Researcher: The target is the FKBP-type peptidyl-prolyl cis-trans isomerase SlyD from Haemophilus influenzae: MKVEKNVVVSISYQVRTQDGVLVDEAPANQPLEYLQGHNNLVIGLEKALEGKEVGDKFEVRVQPEEGYGAYSENMVQRVPKDVFQGVDELEVGMRFLADTDIGPVPVVITEIDGDEVVVDGNHMLAGQELHFTVEVVAAREATLEEIAHGHVHGAHSHDDDEEGHGCGCGGHHHEHNHEHNHGSCGCGGH

The starting minibinder is: GRRRRSRRRRLYRVEVYKYELNGKLRFLDEYYFEGTVDELMEDLRRYMEEHGIFYPMAVFKIYALQ

A model of the two together, with the target as the first chain:
Amino acid sequence: MKVEKNVVVSISYQVRTQDGVLVDEAPANQPLEYLQGHNNLVIGLEKALEGKEVGDKFEVRVQPEEGYGAYSENMVQRVPKDVFQGVDELEVGMRFLADTDIGPVPVVITEIDGDEVVVDGNHMLAGQELHFTVEVVAAREATLEEIAHGHVHGAHSHDDDEEGHGCGCGGHHHEHNHEHNHGSCGCGGH
Amino acid sequence: GRRRRSRRRRLYRVEVYKYELNGKLRFLDEYYFEGTVDELMEDLRRYMEEHGIFYPMAVFKIYALQ
Repeated sequence: MKVEKNVVVSISYQVRTQDGVLVDEAPANQPLEYLQGHNNLVIGLEKALEGKEVGDKFEVRVQPEEGYGAYSENMVQRVPKDVFQGVDELEVGMRFLADTDIGPVPVVITEIDGDEVVVDGNHMLAGQELHFTVEVVAAREATLEEIAHGHVHGAHSHDDDEEGHGCGCGGHHHEHNHEHNHGSCGCGGH
Repeated sequence: GRRRRSRRRRLYRVEVYKYELNGKLRFLDEYYFEGTVDELMEDLRRYMEEHGIFYPMAVFKIYALQ
């Protein structure tokens, strides 16, 4: 089976920066499973996988434009320290999800300047050339549900939708208590 | 400074996210941790190692509860 749109593909891979630092991997005994043709990988990697077959091994260098994107100055902001509520001790290099004027943003603190900090919301790999080493481990046709959702589901469940609501208004799931807030929360909300 | 080495112990809630290879952020887990900030940072490193998550792909949201 060839890797093409609507094929579920299992790959093992390593991704390294240009300097050779390993930044992610999936081994062949725990491969990454994804749906081809639905933007579930960075563009450069998905293009390189098109037309491959099970057992193919290859390397590809992915430029930032087809990876995690160019580095963007728009993702760098100066914010007051108090947006980091509950953390009294800020240090350069700390990385966490911060509440900002533009909503929750994953950030790295790059500078501390009095009562302000400079935060950088770029992906850590933005602007980087990525070296992928890849093996195609398996391939299968996607189910109609996977195609409709645009990504792999193992065993999706309609029951989960009834318990979990399928809407964002509940949000938590430690529960068997969905009658509590019972609110049928109107269901359509994502 | 000297205050950066606080020994203050707090209860934290940690939410763990990972970047997928398409750049989307996926929620993975949440847990509670009691300790100093330095102990928390070491706990986050240990968490990543134990779960096979590489630092560039990990995002943590941290709430101090006390």

Modeller: All structures and changes in binding here are computed predictions, with no measurement to confirm them.

Researcher: What does N22→L do in a loop of the binder?

Modeller: It is predicted to weaken binding, so the starting sequence remains the working design. N22 rests against target N40 and L41, whereas the leucine design has no reliable placement on the target. A polar amide may suit this spot better than a hydrocarbon side chain.

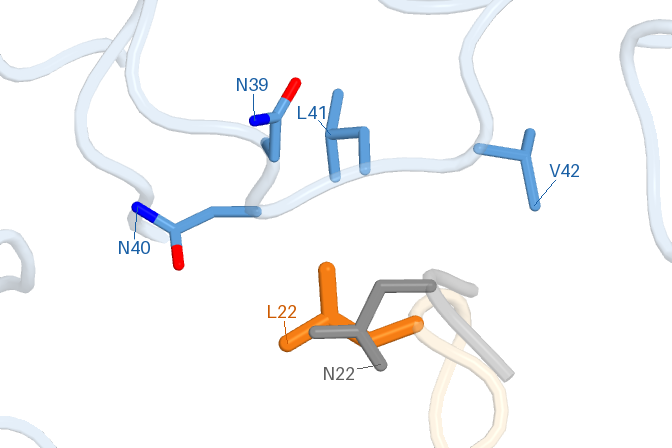
Binder N22→L near target N39, N40, L41 and V42, with the old side chain gray, the new one orange and target residues blue. Dashes in these pictures mark polar contacts in a single prediction; the text counts only contacts that most of the models share.

Researcher: And P56→E, in another loop?

Modeller: The modelled interface improves, and this becomes the working design. Proline touches target V23 and L125, with a backbone hydrogen bond to target R95. Glutamate lies against target V23 and M124, and the binder shifts so that its helix gains contacts with target E91, M94 and F96. No salt bridge appears, so the benefit may come from fit more than charge.

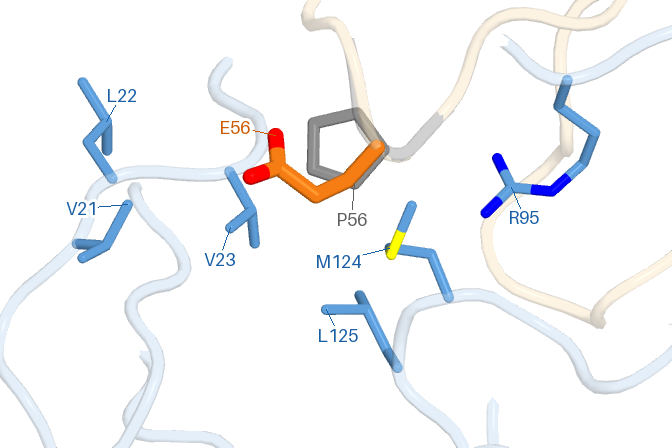
Binder P56→E with target V23, R95, M124 and L125.

Researcher: What about V16→I/F54→L, in the first strand and a loop?

Modeller: The pair is computed to be favorable and is carried forward. Position 16 has no steady target contact either way. F54 spreads across target L22 through E25, while the smaller leucine touches only V23, which binder M57 now reaches too. Aliphatic packing may suit that valine, but neither substitution can be credited alone.

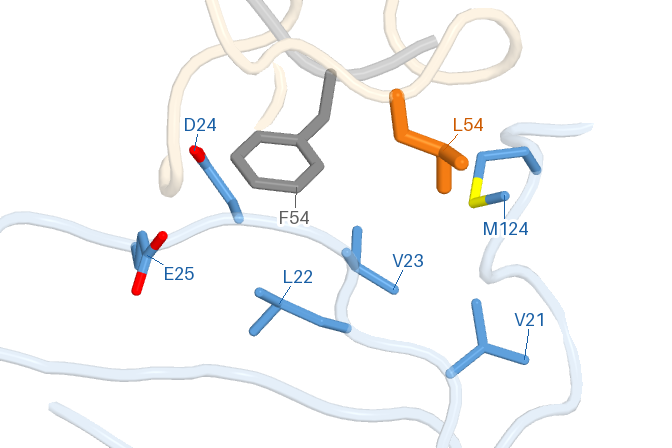
Binder F54→L with target L22, V23, D24 and E25.

Researcher: How does L65→R fare, near the C terminus?

Modeller: Predicted binding is about the same, so leucine stays. Neither side chain holds a target contact. The pose moves, bringing the binder's N-terminal arginines to target I112 and L90, but also placing binder R5 near the like charge of target K81 and separating binder Y17 from target L97.

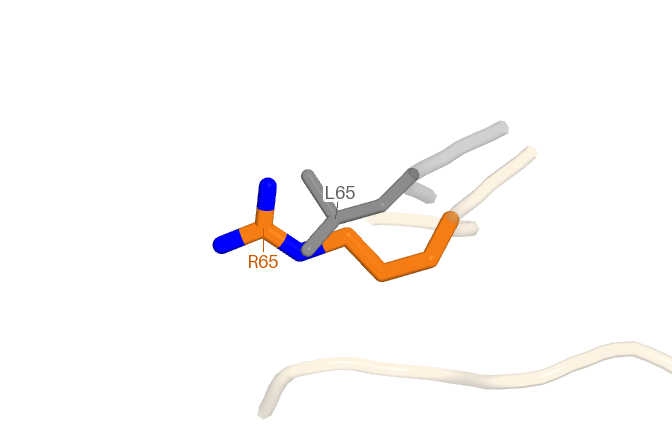
Binder L65→R, with no target residue close enough to draw.

Researcher: What happens with K18→Y in the first strand?

Modeller: It is computed to be neutral and is not kept. Lysine's salt bridge to target D24 disappears, and tyrosine finds no steady partner. In the shifted pose, binder R7 pairs with target E89 and E91, which may compensate.

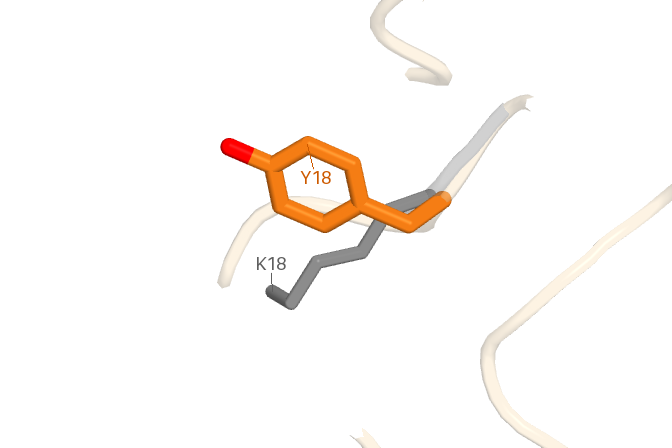
Binder K18→Y, with the old binder laid onto the new pose and no target residue near enough to draw.

Researcher: And Y19→S/L65→R, in the first strand and the tail?

Modeller: The modelled interface deteriorates sharply, and both are dropped. Y19 sits against target P106 and H123, while serine only grazes target D24. The binder moves and loses the backbone hydrogen bond between its F60 and target L97. Since L65→R alone is neutral, losing the aromatic ring's broad packing surface is the likelier cause.

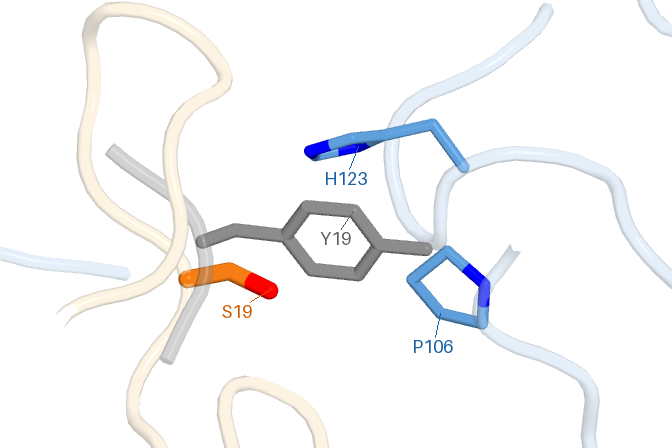
Binder Y19→S with target P106 and H123.

Researcher: What comes of R4→I/F60→Y, in the N-terminal loop and third strand?

Modeller: Together they are predicted to weaken binding greatly, so neither is retained. In the working design, R4 hydrogen-bonds to the backbone of target L90, and F60 leans on target R95 while pairing backbone to backbone with R95 and L97. Isoleucine cannot make a side-chain hydrogen bond, and tyrosine adds a hydroxyl to accommodate. The new design has no dependable pose, and either change could be responsible.

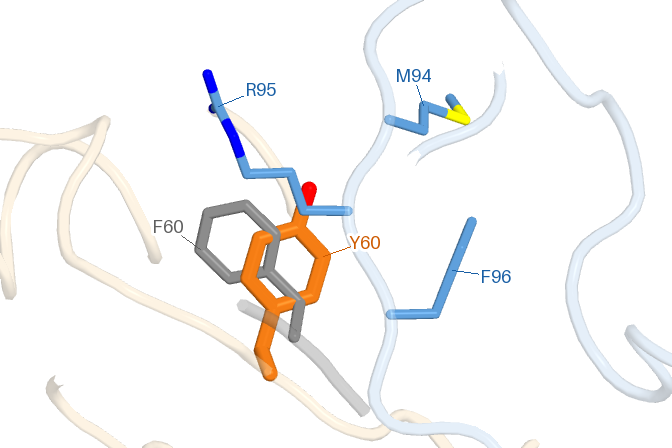
Binder F60→Y with target M94, R95 and F96.

Researcher: How about D38→H/E56→Y, in the helix and the loop after it?

Modeller: The modelled interaction gets much weaker, and the working design stands. Histidine removes a negative charge near target E91 and scarcely contacts it. Tyrosine keeps the backbone bond to target R95 and the M124 contact that E56 has in the working design, and adds target V21 and V23. However, binder M57 leaves V23, and binder F60 loses its backbone bond to R95. The ring may displace its neighbors, though the two substitutions are not separated here.

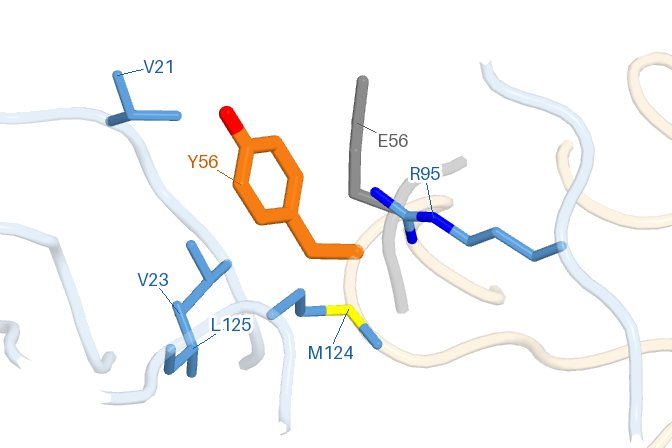
Binder E56→Y with target V21, V23, R95 and M124.

Researcher: What does V59→A do in the third strand?

Modeller: It is predicted to strengthen binding and joins the working design. Valine contacts target F96, L97 and P106, and alanine keeps the latter two. Binder F60 gives up its backbone bond to target R95, but binder N22, L54 and M57 gain packing against target L41, M124 and H123, respectively. The smaller side chain may let the surrounding loops settle closer.

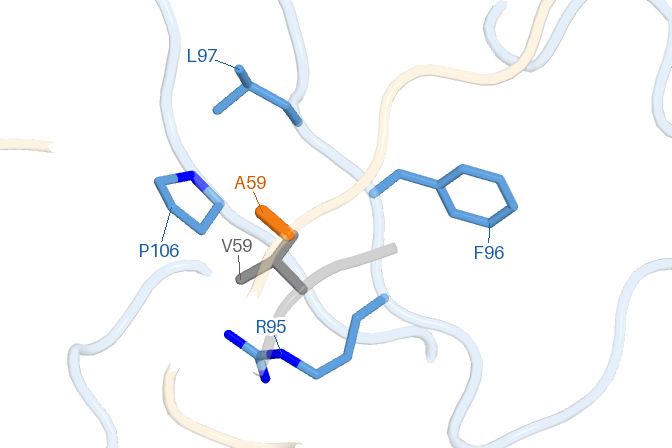
Binder V59→A with target R95, F96, L97 and P106.

Researcher: And D29→E in the second strand?

Modeller: The modelled interaction is essentially unchanged, so aspartate remains. Neither acid engages the target steadily. With a shift in pose, binder R2 and R3 form salt bridges to target E91 and E89, while binder R8 loses target D88 and binder N22 loses its packing.

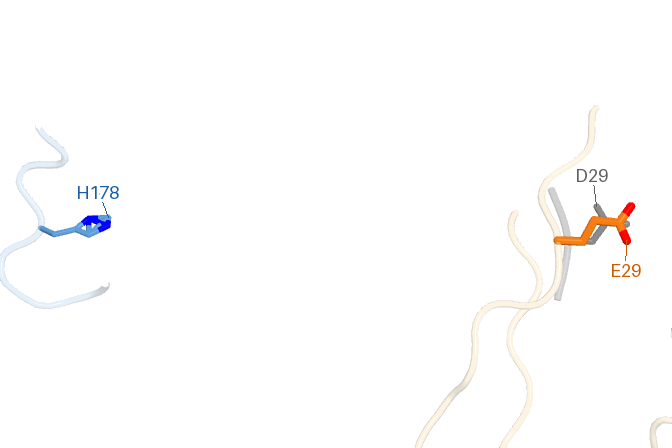
Binder D29→E with target H178.

Researcher: What about D43→H in the helix?

Modeller: Predicted binding holds level, and the substitution is left out. Position 43 has no lasting target contact with either residue. Elsewhere the helix gains contacts with target M94 and E91, while the salt bridge from binder R8 to target D88 is lost.

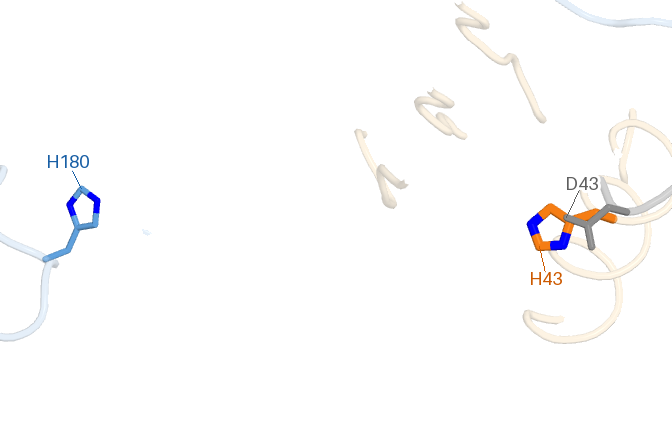
Binder D43→H with target H180.

Researcher: How does S6→V do in the N-terminal loop?

Modeller: It makes little computed difference, and serine stays. Serine rests on target E89, which the nonpolar valine only brushes. As the binder moves, its R5 gains a salt bridge with target E91, but its L21 and N22 lose contact with target L41.

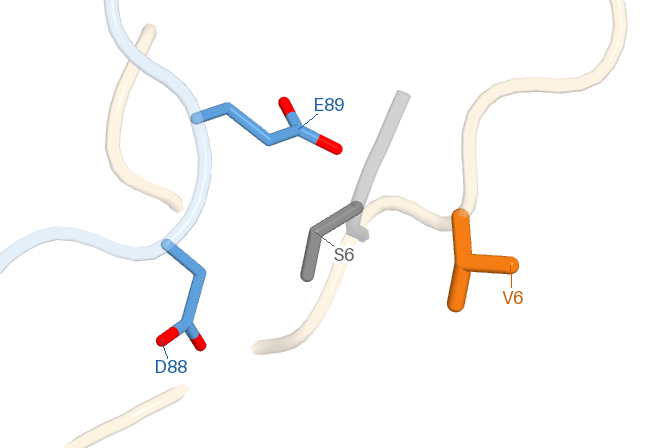
Binder S6→V with target D88 and E89.

Researcher: What happens with L21→F, in the loop after the first strand?

Modeller: The modelled interface is about as good as before, so leucine is retained. L21 sits among target Y13, L32 and L41, with a backbone hydrogen bond to target Y68. Phenylalanine keeps all that and reaches target L45 and F132. This hydrophobic pocket seems to accept either, and lost salt bridges to target D24 and D88 may offset the extra packing.

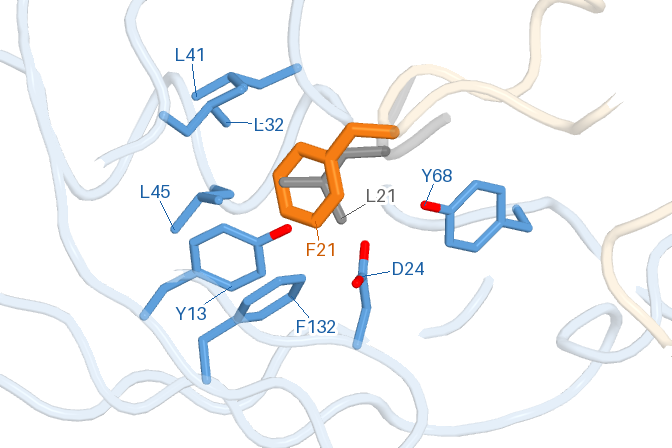
Binder L21→F with target Y13, L32, L41, L45, Y68 and F132.

Researcher: And M41→L/A64→I, in the helix and third strand?

Modeller: That design is computed to be strongly unfavorable and is set aside. Leucine touches target M94 as methionine does, and isoleucine adds target V87 to alanine's contact with G86. The pose shifts, and losses include the hydrogen bond from binder Y55 to the backbone of target G93. The branched side chains may fit less easily, but the contacts do not single out either one.

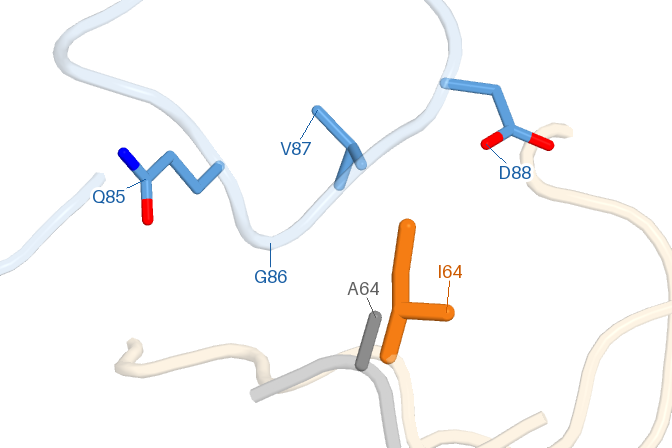
Binder A64→I with target Q85, G86, V87 and D88.

Researcher: What does Y55→Q do in the loop after the helix?

Modeller: It is predicted to weaken binding substantially, so tyrosine stays. Y55 lies against target R95 and hydrogen-bonds to the backbone of target G93 and R95. With glutamine, the binder cannot be placed with confidence. Glutamine can also form hydrogen bonds, which suggests that the ring's shape and reach matter.

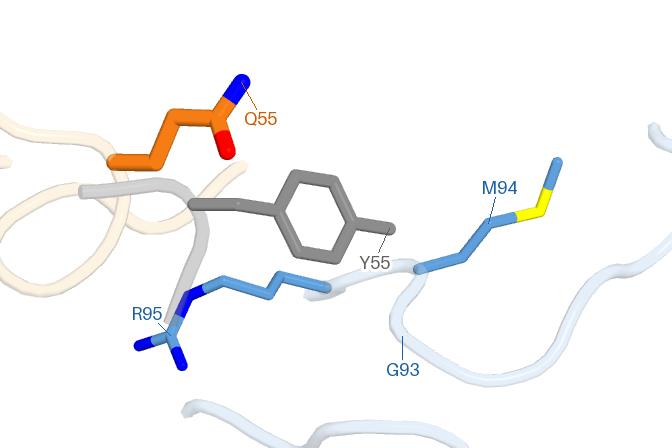
Binder Y55→Q with target G93, M94 and R95.

Researcher: And E56→F, next to it?

Modeller: The modelled interface deteriorates markedly, and glutamate is kept. Phenylalanine retains target M124 and adds V23, but loses the backbone bond to target R95. Binder L54 also leaves M124, and binder Y55 loses its bond to target G93. Together with the design containing E56→Y, this suggests that an aromatic ring here disturbs the loop's fit.

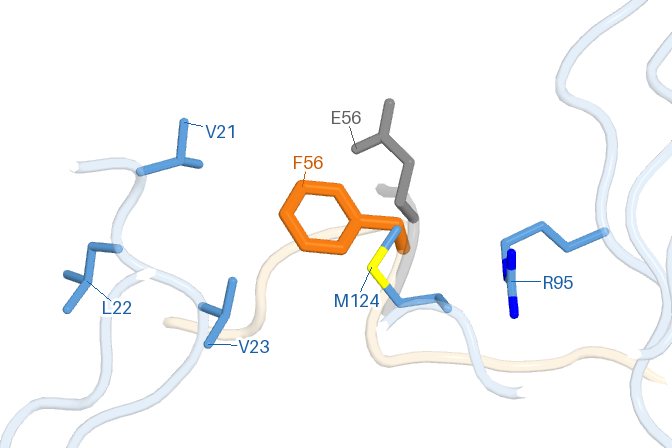
Binder E56→F with target V23, R95 and M124.

Researcher: Which design is best overall?

Modeller: The one carrying V16→I/F54→L/P56→E/V59→A. It is predicted to bind far better than the start, with moderate confidence in its modelled interface. Its sequence is: GRRRRSRRRRLYRVEIYKYELNGKLRFLDEYYFEGTVDELMEDLRRYMEEHGILYEMAAFKIYALQ

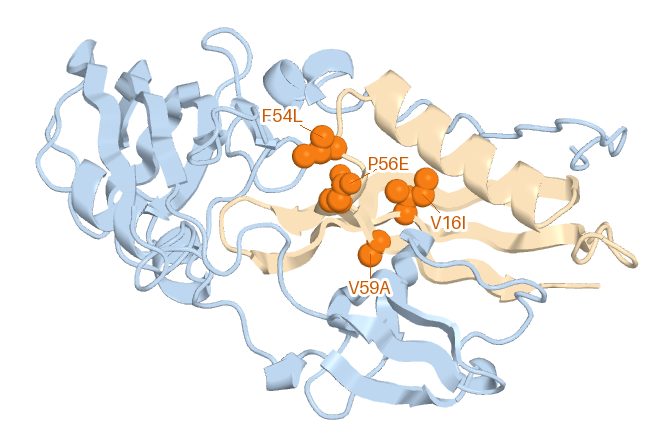
The final complex, with the target pale blue, the binder pale orange and side chains that differ from the start as orange spheres.

Researcher: What does this target want from a binder?

Modeller: The predictions favor a binder strand, around A58 to F60, that hydrogen-bonds through its backbone to target R95 and L97, with a small alanine at 59. In the binder's preceding loop, they favor tyrosine at 55 against target G93 and R95, and glutamate over proline or an aromatic ring at 56. Leucine at 54 fits against target V23 and M124, though its benefit is seen only together with V16→I.

They also favor binder tyrosine at 19 against target P106 and H123, leucine or phenylalanine at 21 in the pocket of target Y13, L32 and L41, and asparagine over leucine at 22. Salt bridges to target D24, D88, E89 and E91 appear able to trade off against one another.

The binder changes to avoid are removing the rings at 19 or 55, adding one at 56, and the pairs R4→I/F60→Y and M41→L/A64→I. In these models, a larger side chain that gains contacts of its own often costs the binder others elsewhere.